Mutations in a minibinder against a Mycobacteriales terminase small subunit

The starting design is an 86-residue minibinder that lays its N-terminal loop and two helices against the terminase small subunit from Mycobacteriales. Nothing here is measured: all structures and effects on binding are model predictions.

Target: MPRGLGTEGQKLWKGIVGEFDLGAEPHKVRILSDACATADVIKRLDDAARKAPLTVKGSMGQEVINPLIAQAQTARGQLAQLLGRLNFAGQDDD

Starting design: QALRPKHSSLKGLEFIANFIDEIFKGLKEFKNIEAIKNLISQISDLLDALEESPEYIKEKKKLKKKLKKIKKKMKKYLEKLEKAEQ

A model of the two together, with the target as the first chain:
Amino acid sequence: MPRGLGTEGQKLWKGIVGEFDLGAEPHKVRILSDACATADVIKRLDDAARKAPLTVKGSMGQEVINPLIAQAQTARGQLAQLLGRLNFAGQDDD
Amino acid sequence: QALRPKHSSLKGLEFIANFIDEIFKGLKEFKNIEAIKNLISQISDLLDALEESPEYIKEKKKLKKKLKKIKKKMKKYLEKLEKAEQ
Repeated sequence: MPRGLGTEGQKLWKGIVGEFDLGAEPHKVRILSDACATADVIKRLDDAARKAPLTVKGSMGQEVINPLIAQAQTARGQLAQLLGRLNFAGQDDD
Repeated sequence: QALRPKHSSLKGLEFIANFIDEIFKGLKEFKNIEAIKNLISQISDLLDALEESPEYIKEKKKLKKKLKKIKKKMKKYLEKLEKAEQ
């Protein structure tokens, strides 16, 4: 298990390596490590956003979405892409 | 070059399905259409892989129902987003 994973990263790692064999595909191990780190980033952003205002003032004085919330959405999109590259369903990707 | 399940890994497929559903729940607030389409595709692929498996008929049926329910939720929400985009 990669060093430095938080609770969400460890949960994802353990859930995957307990049920799937990664031994033949070292690049998939790297992708999984990145996915676990991304899950931790999402958790940290969500926690920070929960403690911060939902909106902040923009440069024109208008209310805009908190950047922490916006970044959590970007990270979720990244996590979805990483999971797709792991190809749990066994689809041909060549 | 798919990851190979260790033991007819219905547990593995269920874990992934649950994880995909949690990502989807977080995505709903911000109209990330491309990520939702990606997740729907992954659930569809899991359903296809599950139908090719000959094992554990009762547990397979239960997981299949769960995957279809998750896919339906995602497709319904995607349809709403695409209509709002017009």

In the binder's loop, Leu3 nestles among target Leu22, Lys28, Leu86 and Phe88, while Arg4 and Lys6 hydrogen-bond to the target backbone. Helix 1 sets Phe15, Ile16, Phe19 and Ile23 against a hydrophobic target surface that includes Leu12, Phe20, Leu79 and Phe88. Helix 2 runs along the target from Ala80 to Gln91. All mutations are in the binder, and each candidate is made from the best design so far, called the parent.

1. The candidate carrying p.Arg4Lys, p.Gly12Met and p.Gln42Trp is predicted to associate far less readily than the parent. In the parent, Arg4 pairs backbones with target Asp21, Gly12 grazes target Glu19 and Phe20, and Gln42 hydrogen-bonds to the backbone of target Ala80. The candidate cannot be placed reliably on the target. Added bulk may be the trouble, but no single mutation can be blamed.

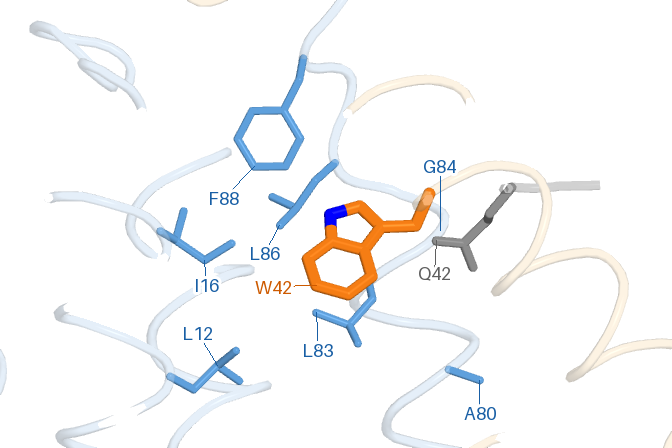
Position of p.Gln42Trp, with the old side chain gray, the new one orange, and target residues including Ala80, Leu83 and Gly84 blue. The close-ups each come from a single predicted structure, whose polar contacts are dashed; the discussion ignores those that don't recur across predictions.

2. In a word, the prediction for p.Gln42Ile is neutral. Isoleucine gives up the hydrogen bond to target Ala80, keeps contact with target Leu83 and Gly84, and reaches target Phe88. Hydrophobic packing may offset the lost bond, although several other contacts also shift. The parent stays.

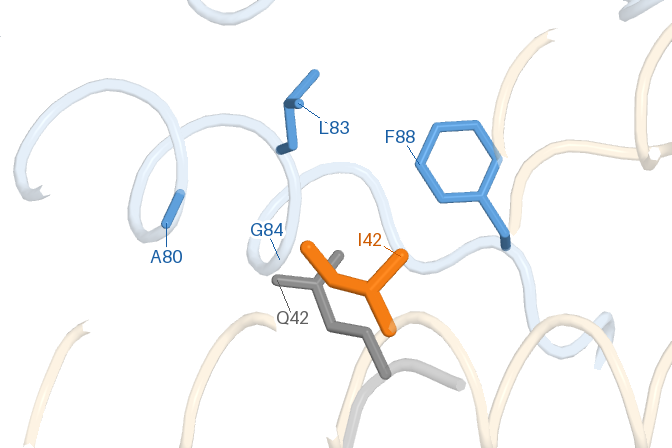
The p.Gln42Ile site with target Ala80, Leu83, Gly84 and Phe88.

3. With p.Ala49Ile in place, the target is expected to be engaged less well than by the parent. Alanine rests on target Ala89, and isoleucine adds target Phe88, while binder Leu46 loses its contact with Ala89 and binder Asp45 gains one. The branched side chain may disturb how helix 2 sits on this target loop.

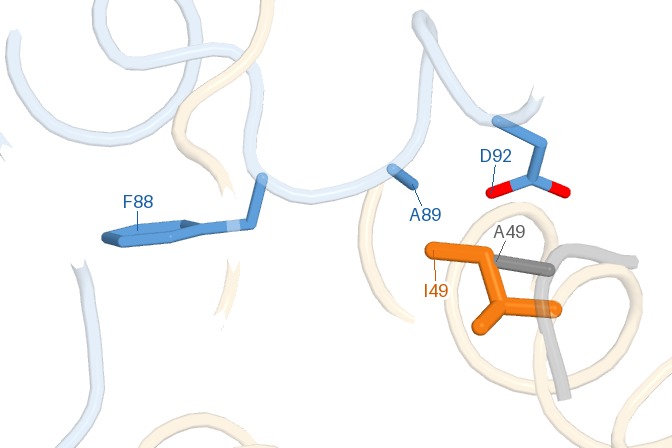
The p.Ala49Ile site with target Phe88, Ala89 and Asp92.

4. Predicted binding with p.Asn32Asp holds. Either side chain only brushes target Gln73 and Gly77, so the new charge probably has little to act on. The mutation is not kept.

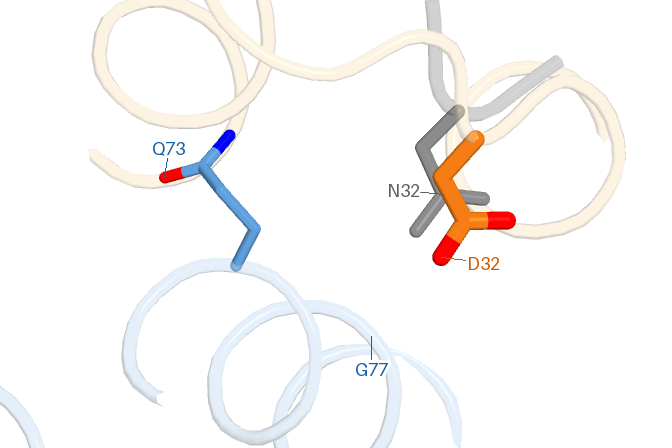
The p.Asn32Asp site with target Gln73 and Gly77.

5. The p.Lys6Arg candidate is modelled to associate about as readily as the parent. Contact with target Asp21 goes, but the hydrogen bonds to the backbone of target Val17 and Glu19 remain. Either long, basic residue seems to serve, and lysine stays.

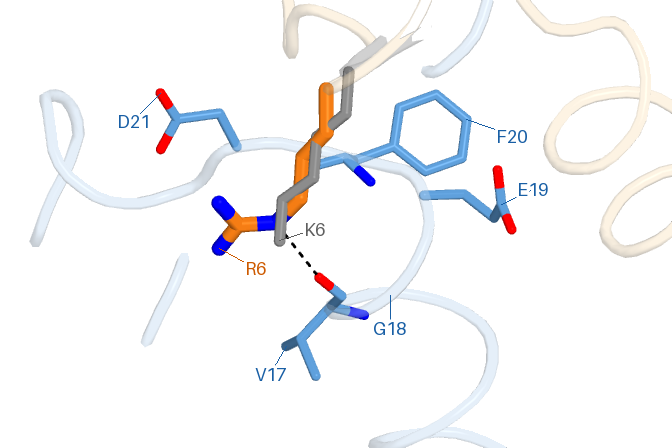
The p.Lys6Arg site with target Val17 through Asp21.

6. Taken together, p.Phe19Ile, p.Ile23Ala and p.Asn38Gln get a short computed verdict: far worse. In the parent, Phe19 lies against target Leu12, Leu79 and Leu83, Ile23 shares target Leu79, and Asn38 skims target Ala80 and Gln81. No dependable bound arrangement emerges for the candidate. Shrinking two neighbouring hydrophobic residues may remove too much packing, though the three effects are not separated here.

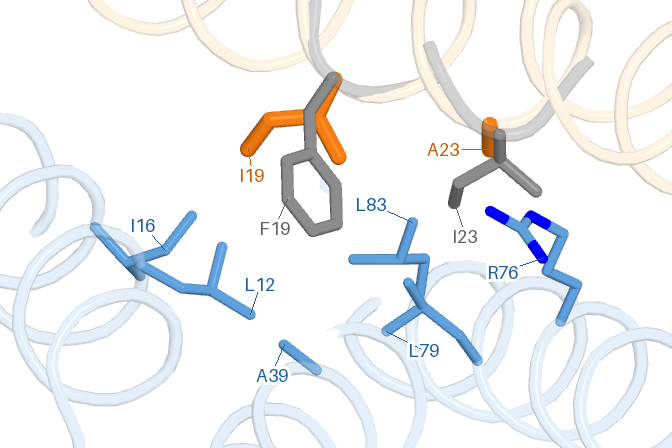
The p.Phe19Ile and p.Ile23Ala sites with target residues including Leu12, Leu79 and Leu83.

7. With p.Gly26Thr in place, modelled engagement of the target is poorer than the parent's. The glycine backbone hydrogen-bonds to target Gln73, whereas threonine bonds to and leans on target Arg76. The original bond, or the close approach that glycine allows, may be worth more than the new contacts.

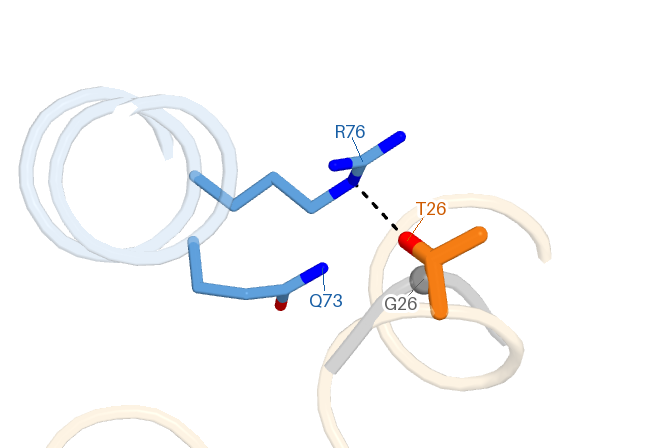
The p.Gly26Thr site with target Gln73 and Arg76.

8. Computed binding with p.Phe19Ile alone is about unchanged. Isoleucine keeps target Leu12 but no longer reaches target Leu79 or Leu83, so the ring appears dispensable. This mutation alone does not account for candidate 6. The starting design remains the parent.

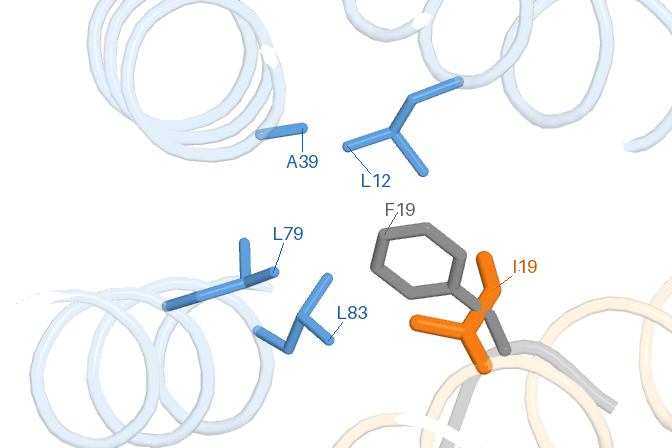
The p.Phe19Ile site with target Leu12, Ala39, Leu79 and Leu83.

9. The p.Gly12His candidate is predicted to associate less readily than the parent. Histidine presses on target Glu19 and Phe20, which glycine hardly reaches, but binder Ile16 loses target Ile16 and binder Leu46 loses target Phe88. The ring may wedge the surfaces apart.

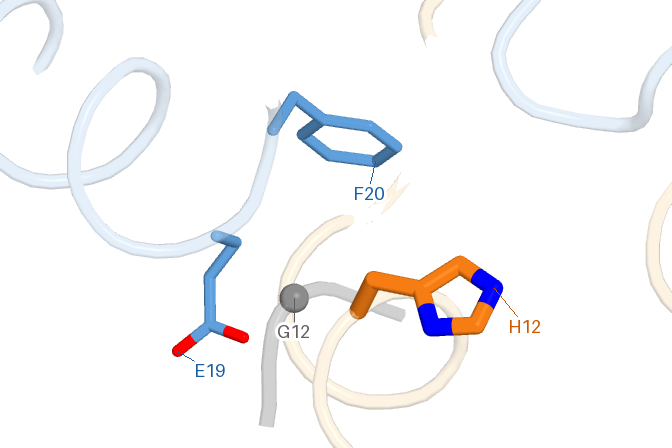
The p.Gly12His site with target Glu19 and Phe20.

10. The one-word prediction for p.Leu13Tyr is better. Leucine makes only glancing contact with target Phe20 and Phe88, while tyrosine settles against that Phe20. The longer aromatic side chain plausibly closes a gap beside the target's ring. This candidate becomes the parent.

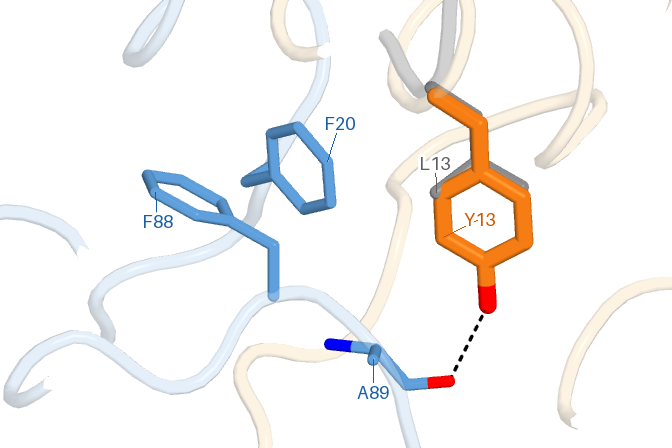
The p.Leu13Tyr site with target Phe20, Phe88 and Ala89.

11. With p.Leu46Ala in place, the target is expected to be held less well than by the parent. Leucine covers target Phe88 and Ala89, and alanine scarcely reaches the latter. Helix 2 seems to need a larger hydrophobic side chain here, and leucine stays.

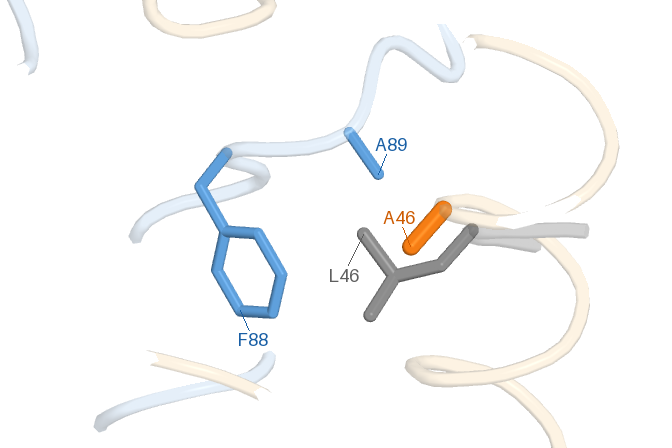
The p.Leu46Ala site with target Phe88 and Ala89.

12. Predicted binding with p.Ile16Phe worsens sharply. The binder's isoleucine fits among target Ile16, Phe20 and Phe88. Phenylalanine keeps only the last of these and picks up target Leu83. Both side chains are hydrophobic, which points to size and shape as the likely problem.

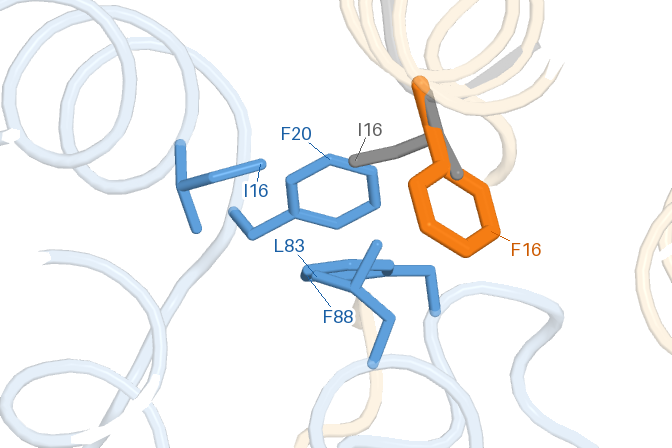
The p.Ile16Phe site with target Ile16, Phe20, Leu83 and Phe88.

13. The p.Gly12Ala candidate is computed to associate more readily than the parent. Alanine turns glycine's faint contact with target Glu19 and Phe20 into packing. Nearby, binder Phe15 and Ile16 both lose target Ile16, and binder Ile16 trades target Phe20 for Leu83. Histidine reaches the same two residues as alanine yet fares worse, suggesting room for only a small group. Alanine may also steady the helix. It is carried forward with Tyr13.

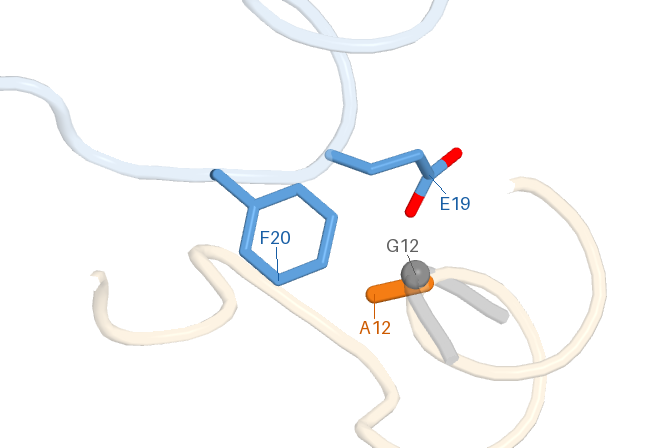
The p.Gly12Ala site with target Glu19 and Phe20.

14. Neutral best sums up the modelled effect of p.Phe19Leu. Leucine retains target Leu12 and Leu83 but loses target Leu79. Binder Phe15 regains target Ile16, and binder Ile16 returns from target Leu83 to Phe20. Position 19 again looks tolerant, and the parent is unchanged.

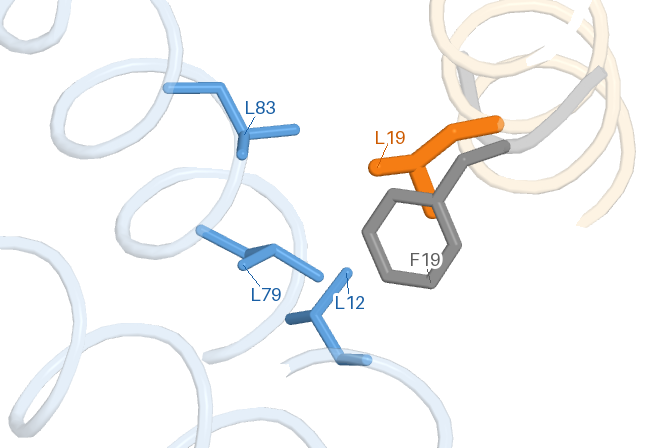
The p.Phe19Leu site with target Leu12, Leu79 and Leu83.

15. With p.Gln1Ser, p.Phe19Gln and p.Asp45Asn in place, the target is predicted to be engaged better than by the parent. Ser1 keeps the backbone hydrogen bond to target Lys28, adds a bond to target Glu25 and touches target Asp92, which now forms a salt bridge with binder Arg4. Gln19 retains only target Leu12, and Asn45 sits on target Ala89 and Gly90 as aspartate does. Binder Phe15 and Ile16 shift contacts as in candidate 14. The new polar links at the N-terminus could explain the gain, but no mutation is tested alone. All three enter the parent.

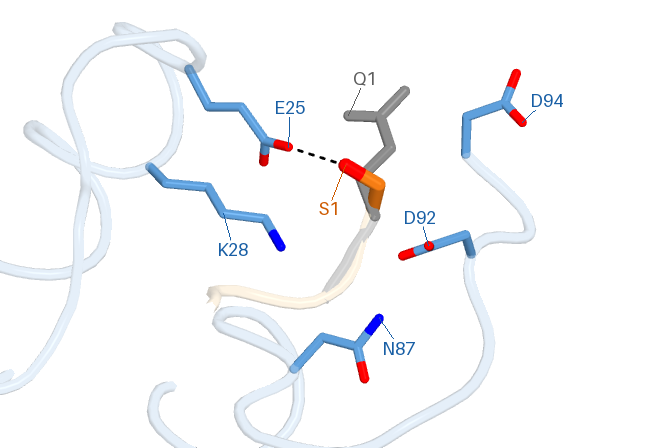
The p.Gln1Ser site with target residues including Glu25, Lys28 and Asp92.

16. Modelled binding with p.Glu29Thr, p.Phe30Ile and p.Leu46Ala worsens greatly. Glu29 has no steady partner, and Thr29 only grazes target Leu54, Ile69 and Gln73. Ile30 keeps phenylalanine's contacts with target Ile65, Ile69 and Gln73 but loses the backbone hydrogen bond to the last. Ala46 nearly lets go of target Ala89, and hydrogen bonds rearrange at binder Ser1, Ala2 and Tyr13. Candidate 11 suggests that losing Leu46 contributes, though its share is unknown.

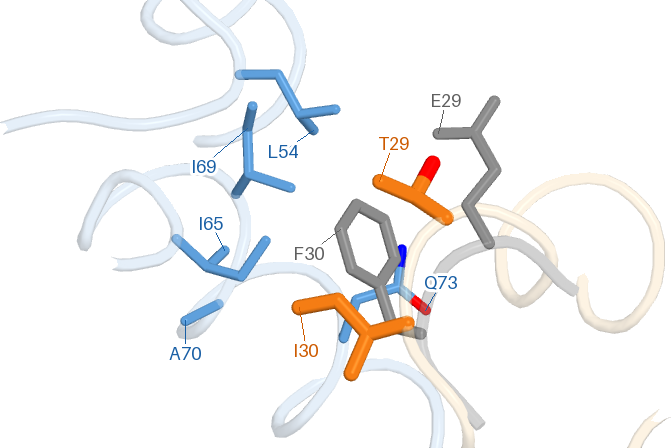
The p.Phe30Ile and p.Glu29Thr sites with target residues including Leu54, Ile65, Ile69 and Gln73.

17. The p.Lys11Arg candidate is expected to associate about as readily as the parent. Both side chains lie against target Glu19 and form a salt bridge with it, so either positive group appears adequate. Lysine stays.

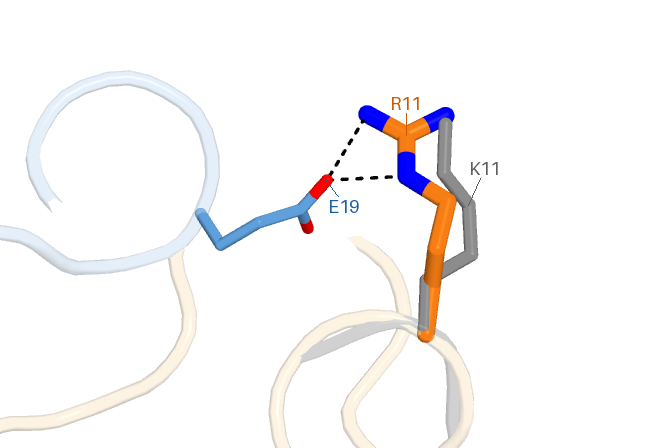
The p.Lys11Arg site with target Glu19.

The best design is candidate 15, which carries p.Gln1Ser, p.Gly12Ala, p.Leu13Tyr, p.Phe19Gln and p.Asp45Asn. It is predicted to bind far better than the starting design, with a confidently modelled interface.

Final design: SALRPKHSSLKAYEFIANQIDEIFKGLKEFKNIEAIKNLISQISNLLDALEESPEYIKEKKKLKKKLKKIKKKMKKYLEKLEKAEQ

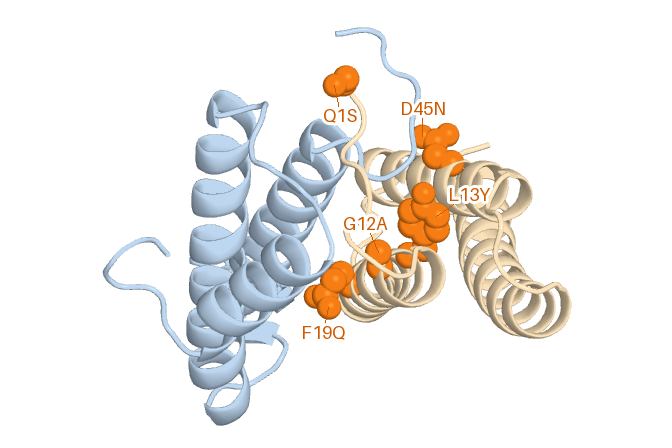
The whole final complex, with the target pale blue, the binder pale orange and side chains that differ from the start as orange spheres.

The predictions favor a binder that fits closely around target Phe20 and Phe88. On helix 1, that means a small alanine at 12, an aromatic tyrosine at 13 and isoleucine at 16. On helix 2, leucine at 46 and alanine at 49 suit the target loop around Ala89. The binder's N-terminal loop contributes hydrophobic Leu3, backbone hydrogen bonds from positions 4 and 6, and polar links to target Glu25 and Asp92. Lysine or arginine serves at binder positions 6 and 11, while 19, 32 and 42 tolerate the single substitutions tried. The changes to avoid in the binder are bulky residues at 12, 16 or 49, threonine in place of Gly26, and shortening Leu46. Trimming positions 19 and 23 together also looks risky.